The target was the MIT domain-containing protein from Lokiarchaeota archaeon.

Target sequence: MQAQSDQKLRAPTHLGLLLKEAGSIALQAVNLDKENHPASTIPLYLHAAHLILESTILLTNGQGRFDFVKKAEEYLHRAKALIAQEITRNAEDNRKVTQIVDMSR

Starting minibinder sequence: DRIRRILRIMKRFYIILQQAFKALEEVQSDDDDDDDDPDSSSDSSVRDIVDDVEDAVDAFEVFFMEILDRIRSEDDDDEDRA

Structure prediction before any mutation:
């Protein structure tokens, strides 16, 4: 059992904090996504993708960066899909309500 | 440095999105104070928020892809040259 508090721990600690925060935010996004709360979900996915991208810049080259990049891209694409669904739904609801009011004249 | 600036700009987009969606939900659910607020003001604000959300995400994606391309370019060169 050894405690290593050298220079390397300092660099991984910063990267570790970013990855921990990204994981926490991504978990929140996934949970809200399952509960169908897209407005809260979308910013969280983008926040997680941003944190992963920051973490990737701190990483050296290699397979780990590719995995992080792929994960960040997945979150971005999901946020875009949710935004498109939310915009379409809001436009439909507003149109139907306005149309019903006009017809009831 | 350019990358750091881009990352800072991207952070603003998702924060703005969070606030925009929160405001949109409150306007549509409970904040229908109905008072004498003119329709032109309220409807225009919702449409403007929706447009801003879409623009912010598109800008976020453009910056995201720029950083992604730089990372992929580095990986391709380094892995083959070993």
């Amino acid at each position: 059992m050894q405690a290593q508090s050298d220079q390397k721990l300092r660099a991984p600690t910063h990267l570790g904090l970013l990855l921990k925060e990204a994981g926490s935010i991504a978990l929140q996004a996934v949970n809200l996504d399952k509960e169908n709360h897209p407005a809260s979900t979308i910013p969280l996915y983008l926040h997680a993708a941003h944190l992963i991208l920051e973490s990737t810049i701190l990483l050296t080259n290699g397979q780990g960066r590719f995995d992080f990049v792929k994960k960040a891209e997945e979150y971005l694409h999901r946020a875009k899909a949710l935004i498109a669904q939310e915009i379409t739904r809001n436009a439909e609801d507003n149109r139907k309500v306005t149309q019903i009011v006009d017809m009831s004249r | 440095d350019r990358i750091r600036r881009i990352l800072r700009i991207m952070k603003r987009f998702y924060i703005i999105l969070q606030q925009a969606f929160k405001a949109l939900e409150e306007v549509q659910s409970d904040d229908d104070d109905d008072d004498d607020d003119p329709d032109s003001s309220s409807d225009s604000s919702v449409r403007d928020i929706v447009d801003d959300v879409e623009d912010a995400v598109d800008a976020f994606e453009v910056f995201f892809m720029e950083i992604l391309d730089r990372i992929r370019s580095e990986d391709d060169d380094d892995e083959d040259r070993a």

All structures and outcomes described here came from computational prediction, and none was measured.

The first step, R47N, left the ranking about the same. Binder R47 had made no consistent contact with the target, whereas the asparagine formed a hydrogen bond to target N94. Such a bond may do little more than replace one to water. The starting sequence remained the working design.

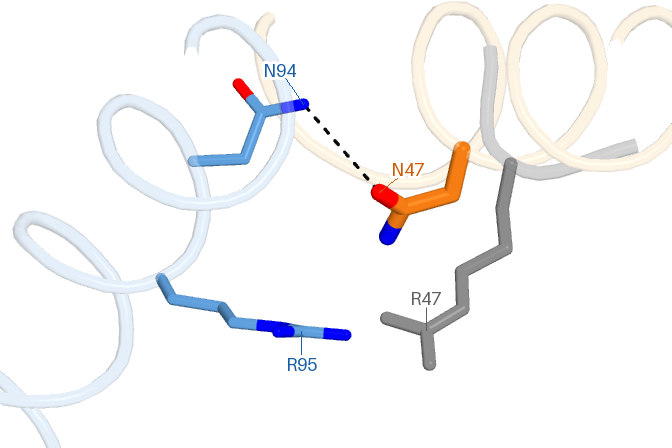
Binder R47N beside target N94 and R95, with the old side chain in gray, the new one in orange and target residues in blue. Only one of the repeated predictions is pictured each time, with dashes for its possible hydrogen bonds; the discussion ignores those that don't recur across predictions.

I71E brought a predicted loss. In the binder's second helix, I71 had rested against target T56 and V69, and the glutamate variant could not be placed reliably. A carboxylate is costly to remove from water, and these small, uncharged neighbours probably offered too little in return.

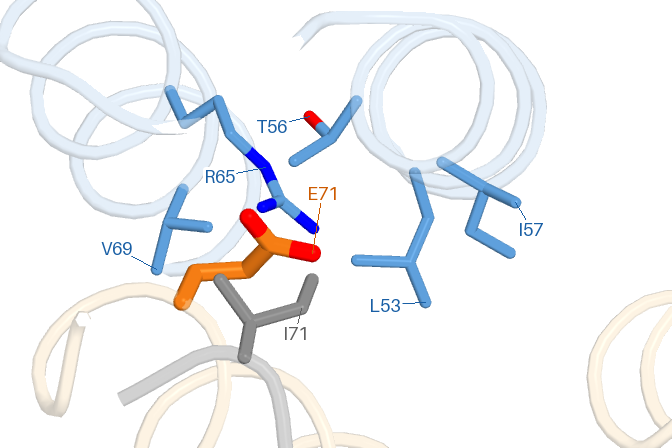
Binder I71E overlaid on the earlier pose, near target T56, R65 and V69.

With F21K+E61Y, the modelled interaction got weaker. F21, in the binder's first helix, had covered a nonpolar patch at target A39, I42 and P43. Binder E61 had lain along target L76 and K80, forming a salt bridge with the lysine. No dependable pose emerged, and either the new charge beside the patch or the missing ion pair could have been responsible.

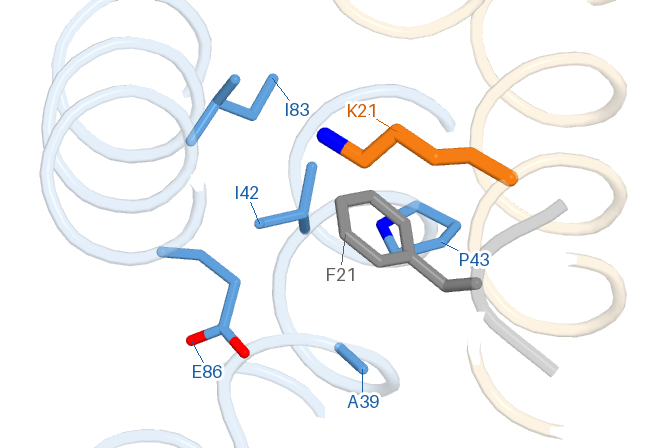
Binder F21K overlaid on the earlier pose, near target A39, I42 and P43.

The next step, L7Y+L68Q, ranked worse. Binder L7 had fitted against target L53, E54 and I57, with a backbone hydrogen bond to H50, while binder L68 had touched target V69. The new contacts were uncertain. Tyrosine may have crowded the first site, or glutamine may have been too polar for the second.

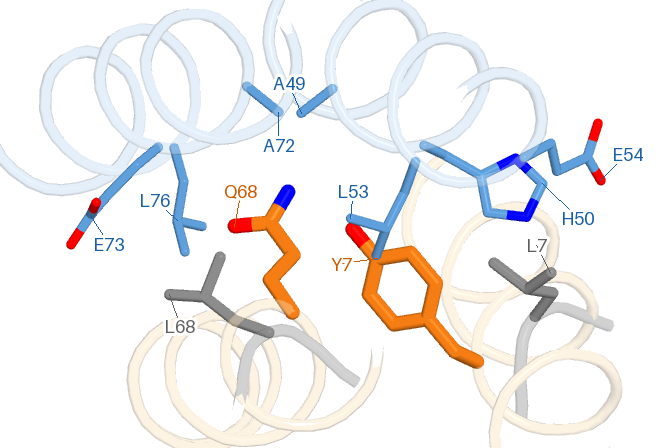
Binder L7Y+L68Q overlaid on the earlier pose, with target H50, L53, E54 and E73.

E61L on its own was predicted to impair binding. Leucine could in principle have preserved the glutamate's packing against target L76, but it could not form the salt bridge to target K80. Although the variant's placement was unresolved, this isolated change suggested that the charge at binder position 61 mattered.

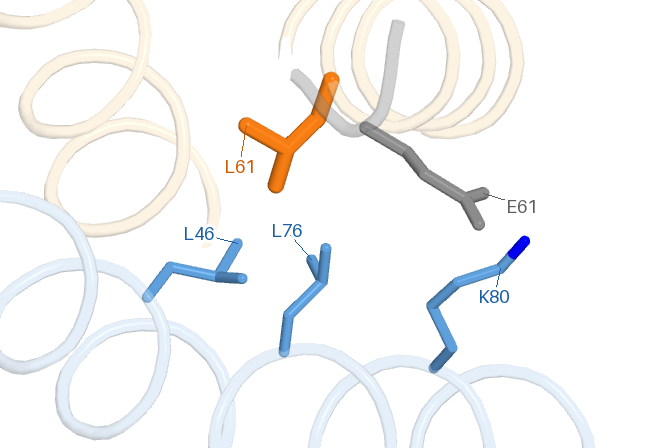
Binder E61L overlaid on the earlier pose, near target L76 and K80.

V53L+F64Q weakened the modelled interaction. Binder V53 had contacted target I83, and binder F64 had spread its ring across target L53, A72, E73 and L76. Exchanging that broad nonpolar face for an amide was a plausible cause, but there was no trustworthy pose, and the added bulk at position 53 could also have contributed.

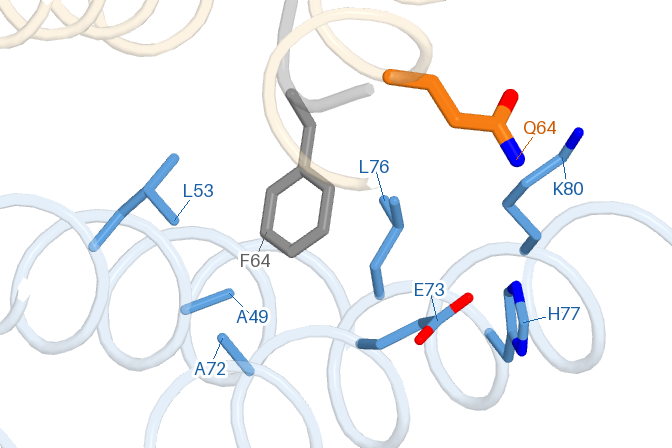
Binder F64Q overlaid on the earlier pose, among target L53, A72, E73 and L76.

F21M+E61K ranked below the working design. Methionine kept a nonpolar side chain available for target A39, I42 and P43, though without the flat ring. Lysine put a positive charge where the binder had paired with target K80. Repulsion would agree with the result for E61L, but the new geometry was uncertain and the two effects could not be separated.

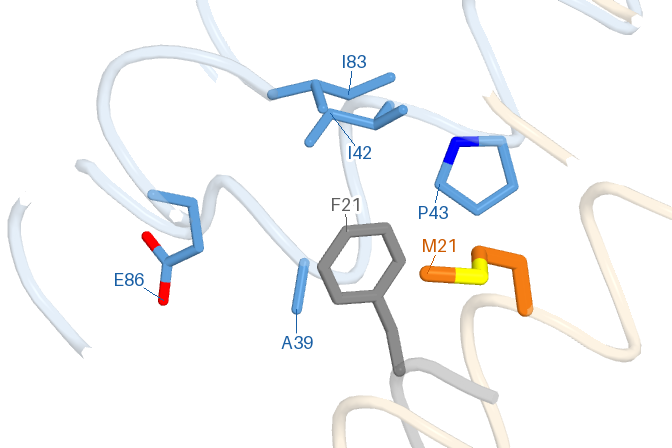
Binder F21M overlaid on the earlier pose, facing target A39, I42 and P43.

L17V brought a predicted gain and was carried forward. Binder L17 had only grazed target P43 and L46, whereas the smaller valine settled against L46. Contacts also appeared elsewhere: binder F21 reached target I83, binder Q28 hydrogen-bonded to target N90, and binder I71 met target R65. Shortening one side chain may have let the helices seat differently along their length.

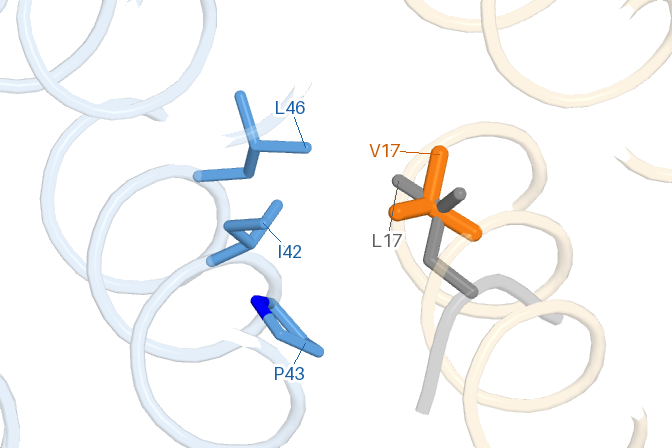
Binder L17V beside target I42, P43 and L46.

Applied to this new working design, Y14K produced a large predicted loss. Binder Y14 had lain against target L46, H47 and H50 and formed a hydrogen bond to H47. The lysine variant had no well-defined placement, which suggested that the ring's packing was hard to spare in this sequence context.

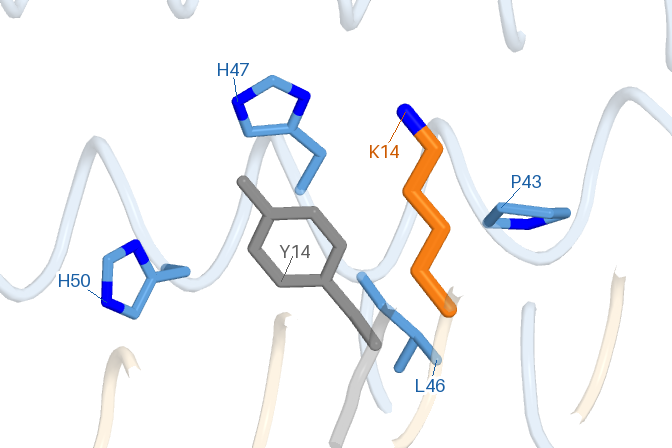
Binder Y14K overlaid on the earlier pose, near target L46, H47 and H50.

L7V+E25Q ranked far worse. Binder L7 had occupied the site around target L53 and I57, and binder E25 had touched target A39. Valine has less reach than leucine and favors helices less, while glutamine removed a charge. With no reliable view of the new contacts, neither change could be singled out.

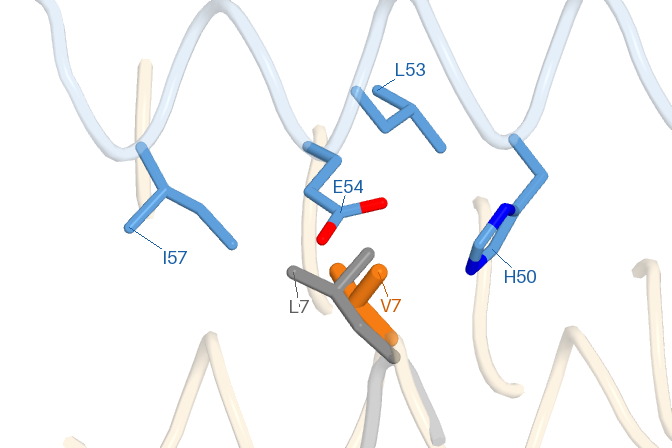
Binder L7V beside target H50, L53, E54 and I57.

The modelled interaction became much weaker with E61F+I71D. The first change removed the acid that had paired with target K80. The second put a short, charged side chain where isoleucine had leaned on target T56 and R65. The pose was unresolved, but the result agreed with the earlier single changes at both binder positions.

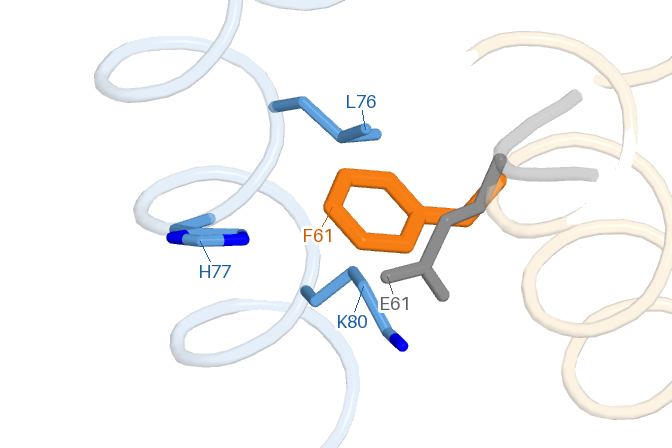
Binder E61F overlaid on the earlier pose, near target L76, H77 and K80.

V46I made no appreciable difference to the ranking and was not kept. Both valine and isoleucine merely brushed target N90, so the extra carbon apparently found little to engage. Binder I71 lost its contact with target R65 without an evident net cost.

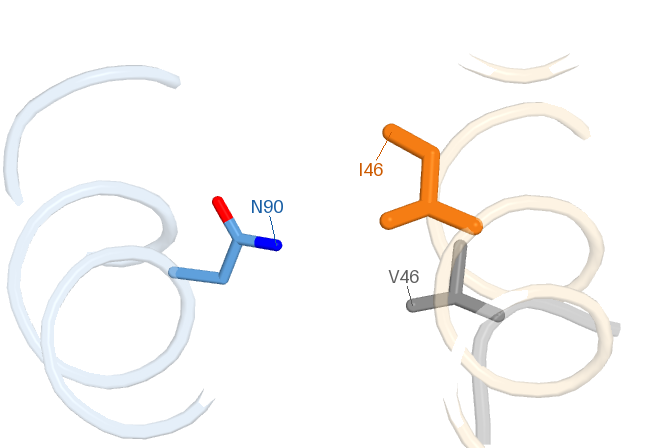
Binder V46I beside target N90.

Y14H+V17M was predicted to impair binding severely. Histidine offered a smaller, more polar ring to the site at target L46, H47 and H50, while methionine lengthened the side chain that had fitted against target L46. Either could have disturbed the packing around that shared leucine, although the model gave no firm arrangement to inspect.

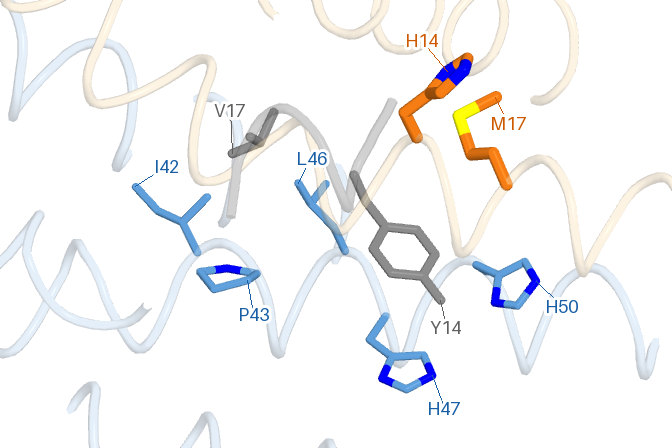
Binder Y14H+V17M with target P43, L46, H47 and H50.

A large predicted loss also followed R4F+V17M. Binder R4 had scarcely reached target L58, whereas binder V17 had sat directly against target L46. The new contacts were again uncertain. Both methionine variants had fared poorly and valine had outranked leucine, hinting that position 17 preferred a compact residue, but V17M was never tested alone.

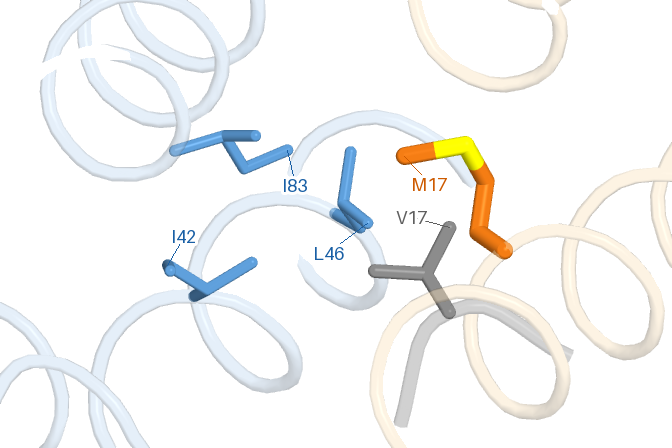
Binder V17M near target I42, L46 and I83.

D43L+V50L made the modelled interaction much stronger, and both changes entered the working design. Binder D43 had lacked a stable partner, but leucine there lay against target D93 and N94. Binder L50 retained valine's contact with target I87 and extended to E86 and N90. Elsewhere, binder V17 and F21 gained contact with target P43, while F21 left target I83 and binder Q28 lost its hydrogen bond to target N90.

The leucines probably helped by covering more of the target helix, since even polar residues present carbon atoms for packing. Removing an acid near target D93 may also have relieved repulsion. The share owed to each change remained unknown.

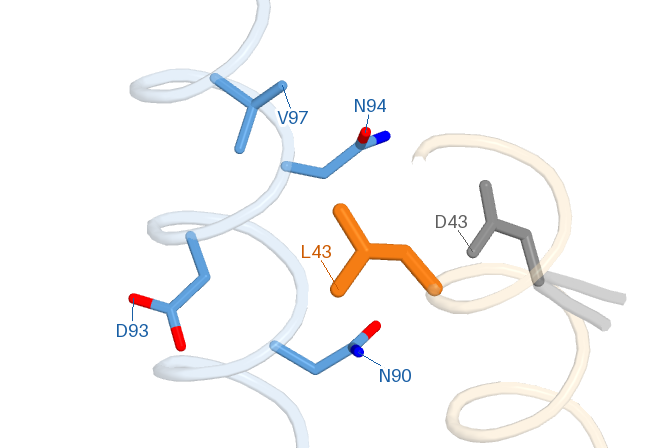
Binder D43L, with the old binder overlaid on the new pose, near target N90, D93, N94 and V97.

Y14K+L68K ranked better, and the pair was adopted. Binder K14 kept the tyrosine's contacts with target L46 and H47, including a hydrogen bond to H47, but no longer reached H50. Binder K68 still touched target V69 and added F66 and E73, forming a salt bridge with the latter. Lysine seemed to suit this mixed site because its carbon chain could pack while its charged tip met the acid.

Binder D58 also gained a salt bridge to target K80, and binder F64 and M65 reached target V69 and E73, respectively. Binder V17, I71 and D75 lost their respective contacts with target P43, T56 and F66. Y14K alone had caused a large predicted loss earlier, so its effect appeared to depend on context. K68, the leucines at 43 and 50, or both may have compensated, and nothing showed that K14 was itself beneficial.

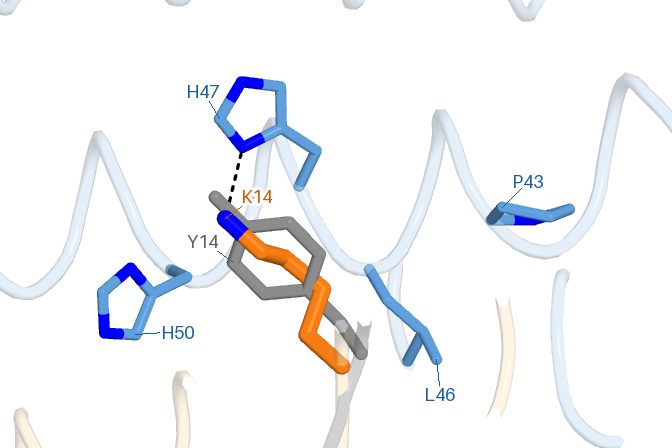
Binder Y14K beside target P43, L46, H47 and H50.

The best design overall carried Y14K+L17V+D43L+V50L+L68K. It ranked far better than the start, and its interface was predicted with confidence.

Final sequence: DRIRRILRIMKRFKIIVQQAFKALEEVQSDDDDDDDDPDSSSLSSVRDILDDVEDAVDAFEVFFMEIKDRIRSEDDDDEDRA

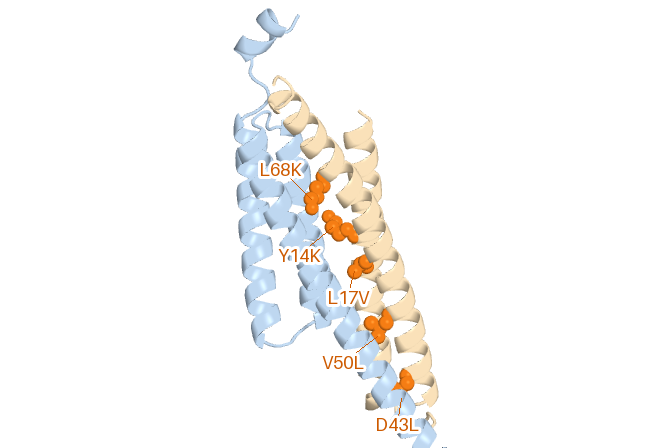
The final complex, with the target in pale blue, the binder in pale orange and side chains that differ from the start as orange spheres.

The predictions favored a binder that laid a long nonpolar surface across the target with two helices. Binder L7, F21, V57, F60 and F64 formed much of this core, covering target I42, P43, L46, L53, I57, L76 and I83, although V57 and F60 were never varied. Size preferences were local: compact valine suited binder position 17, while leucines at 43 and 50 together extended the packing along target E86 to N94. Charges were favored where they had partners, with binder E61 against target K80 and, on the evidence of a paired change, binder K68 against target E73. Binder position 14 packed and hydrogen-bonded at target H47 as either tyrosine or lysine, but lysine was accepted only alongside other changes.

The predictions argued most directly against removing the acid at binder position 61 or introducing one at 71. Less certainly, because the changes came in pairs, they disfavored replacing binder L7, F21 or F64, or lengthening position 17 to methionine.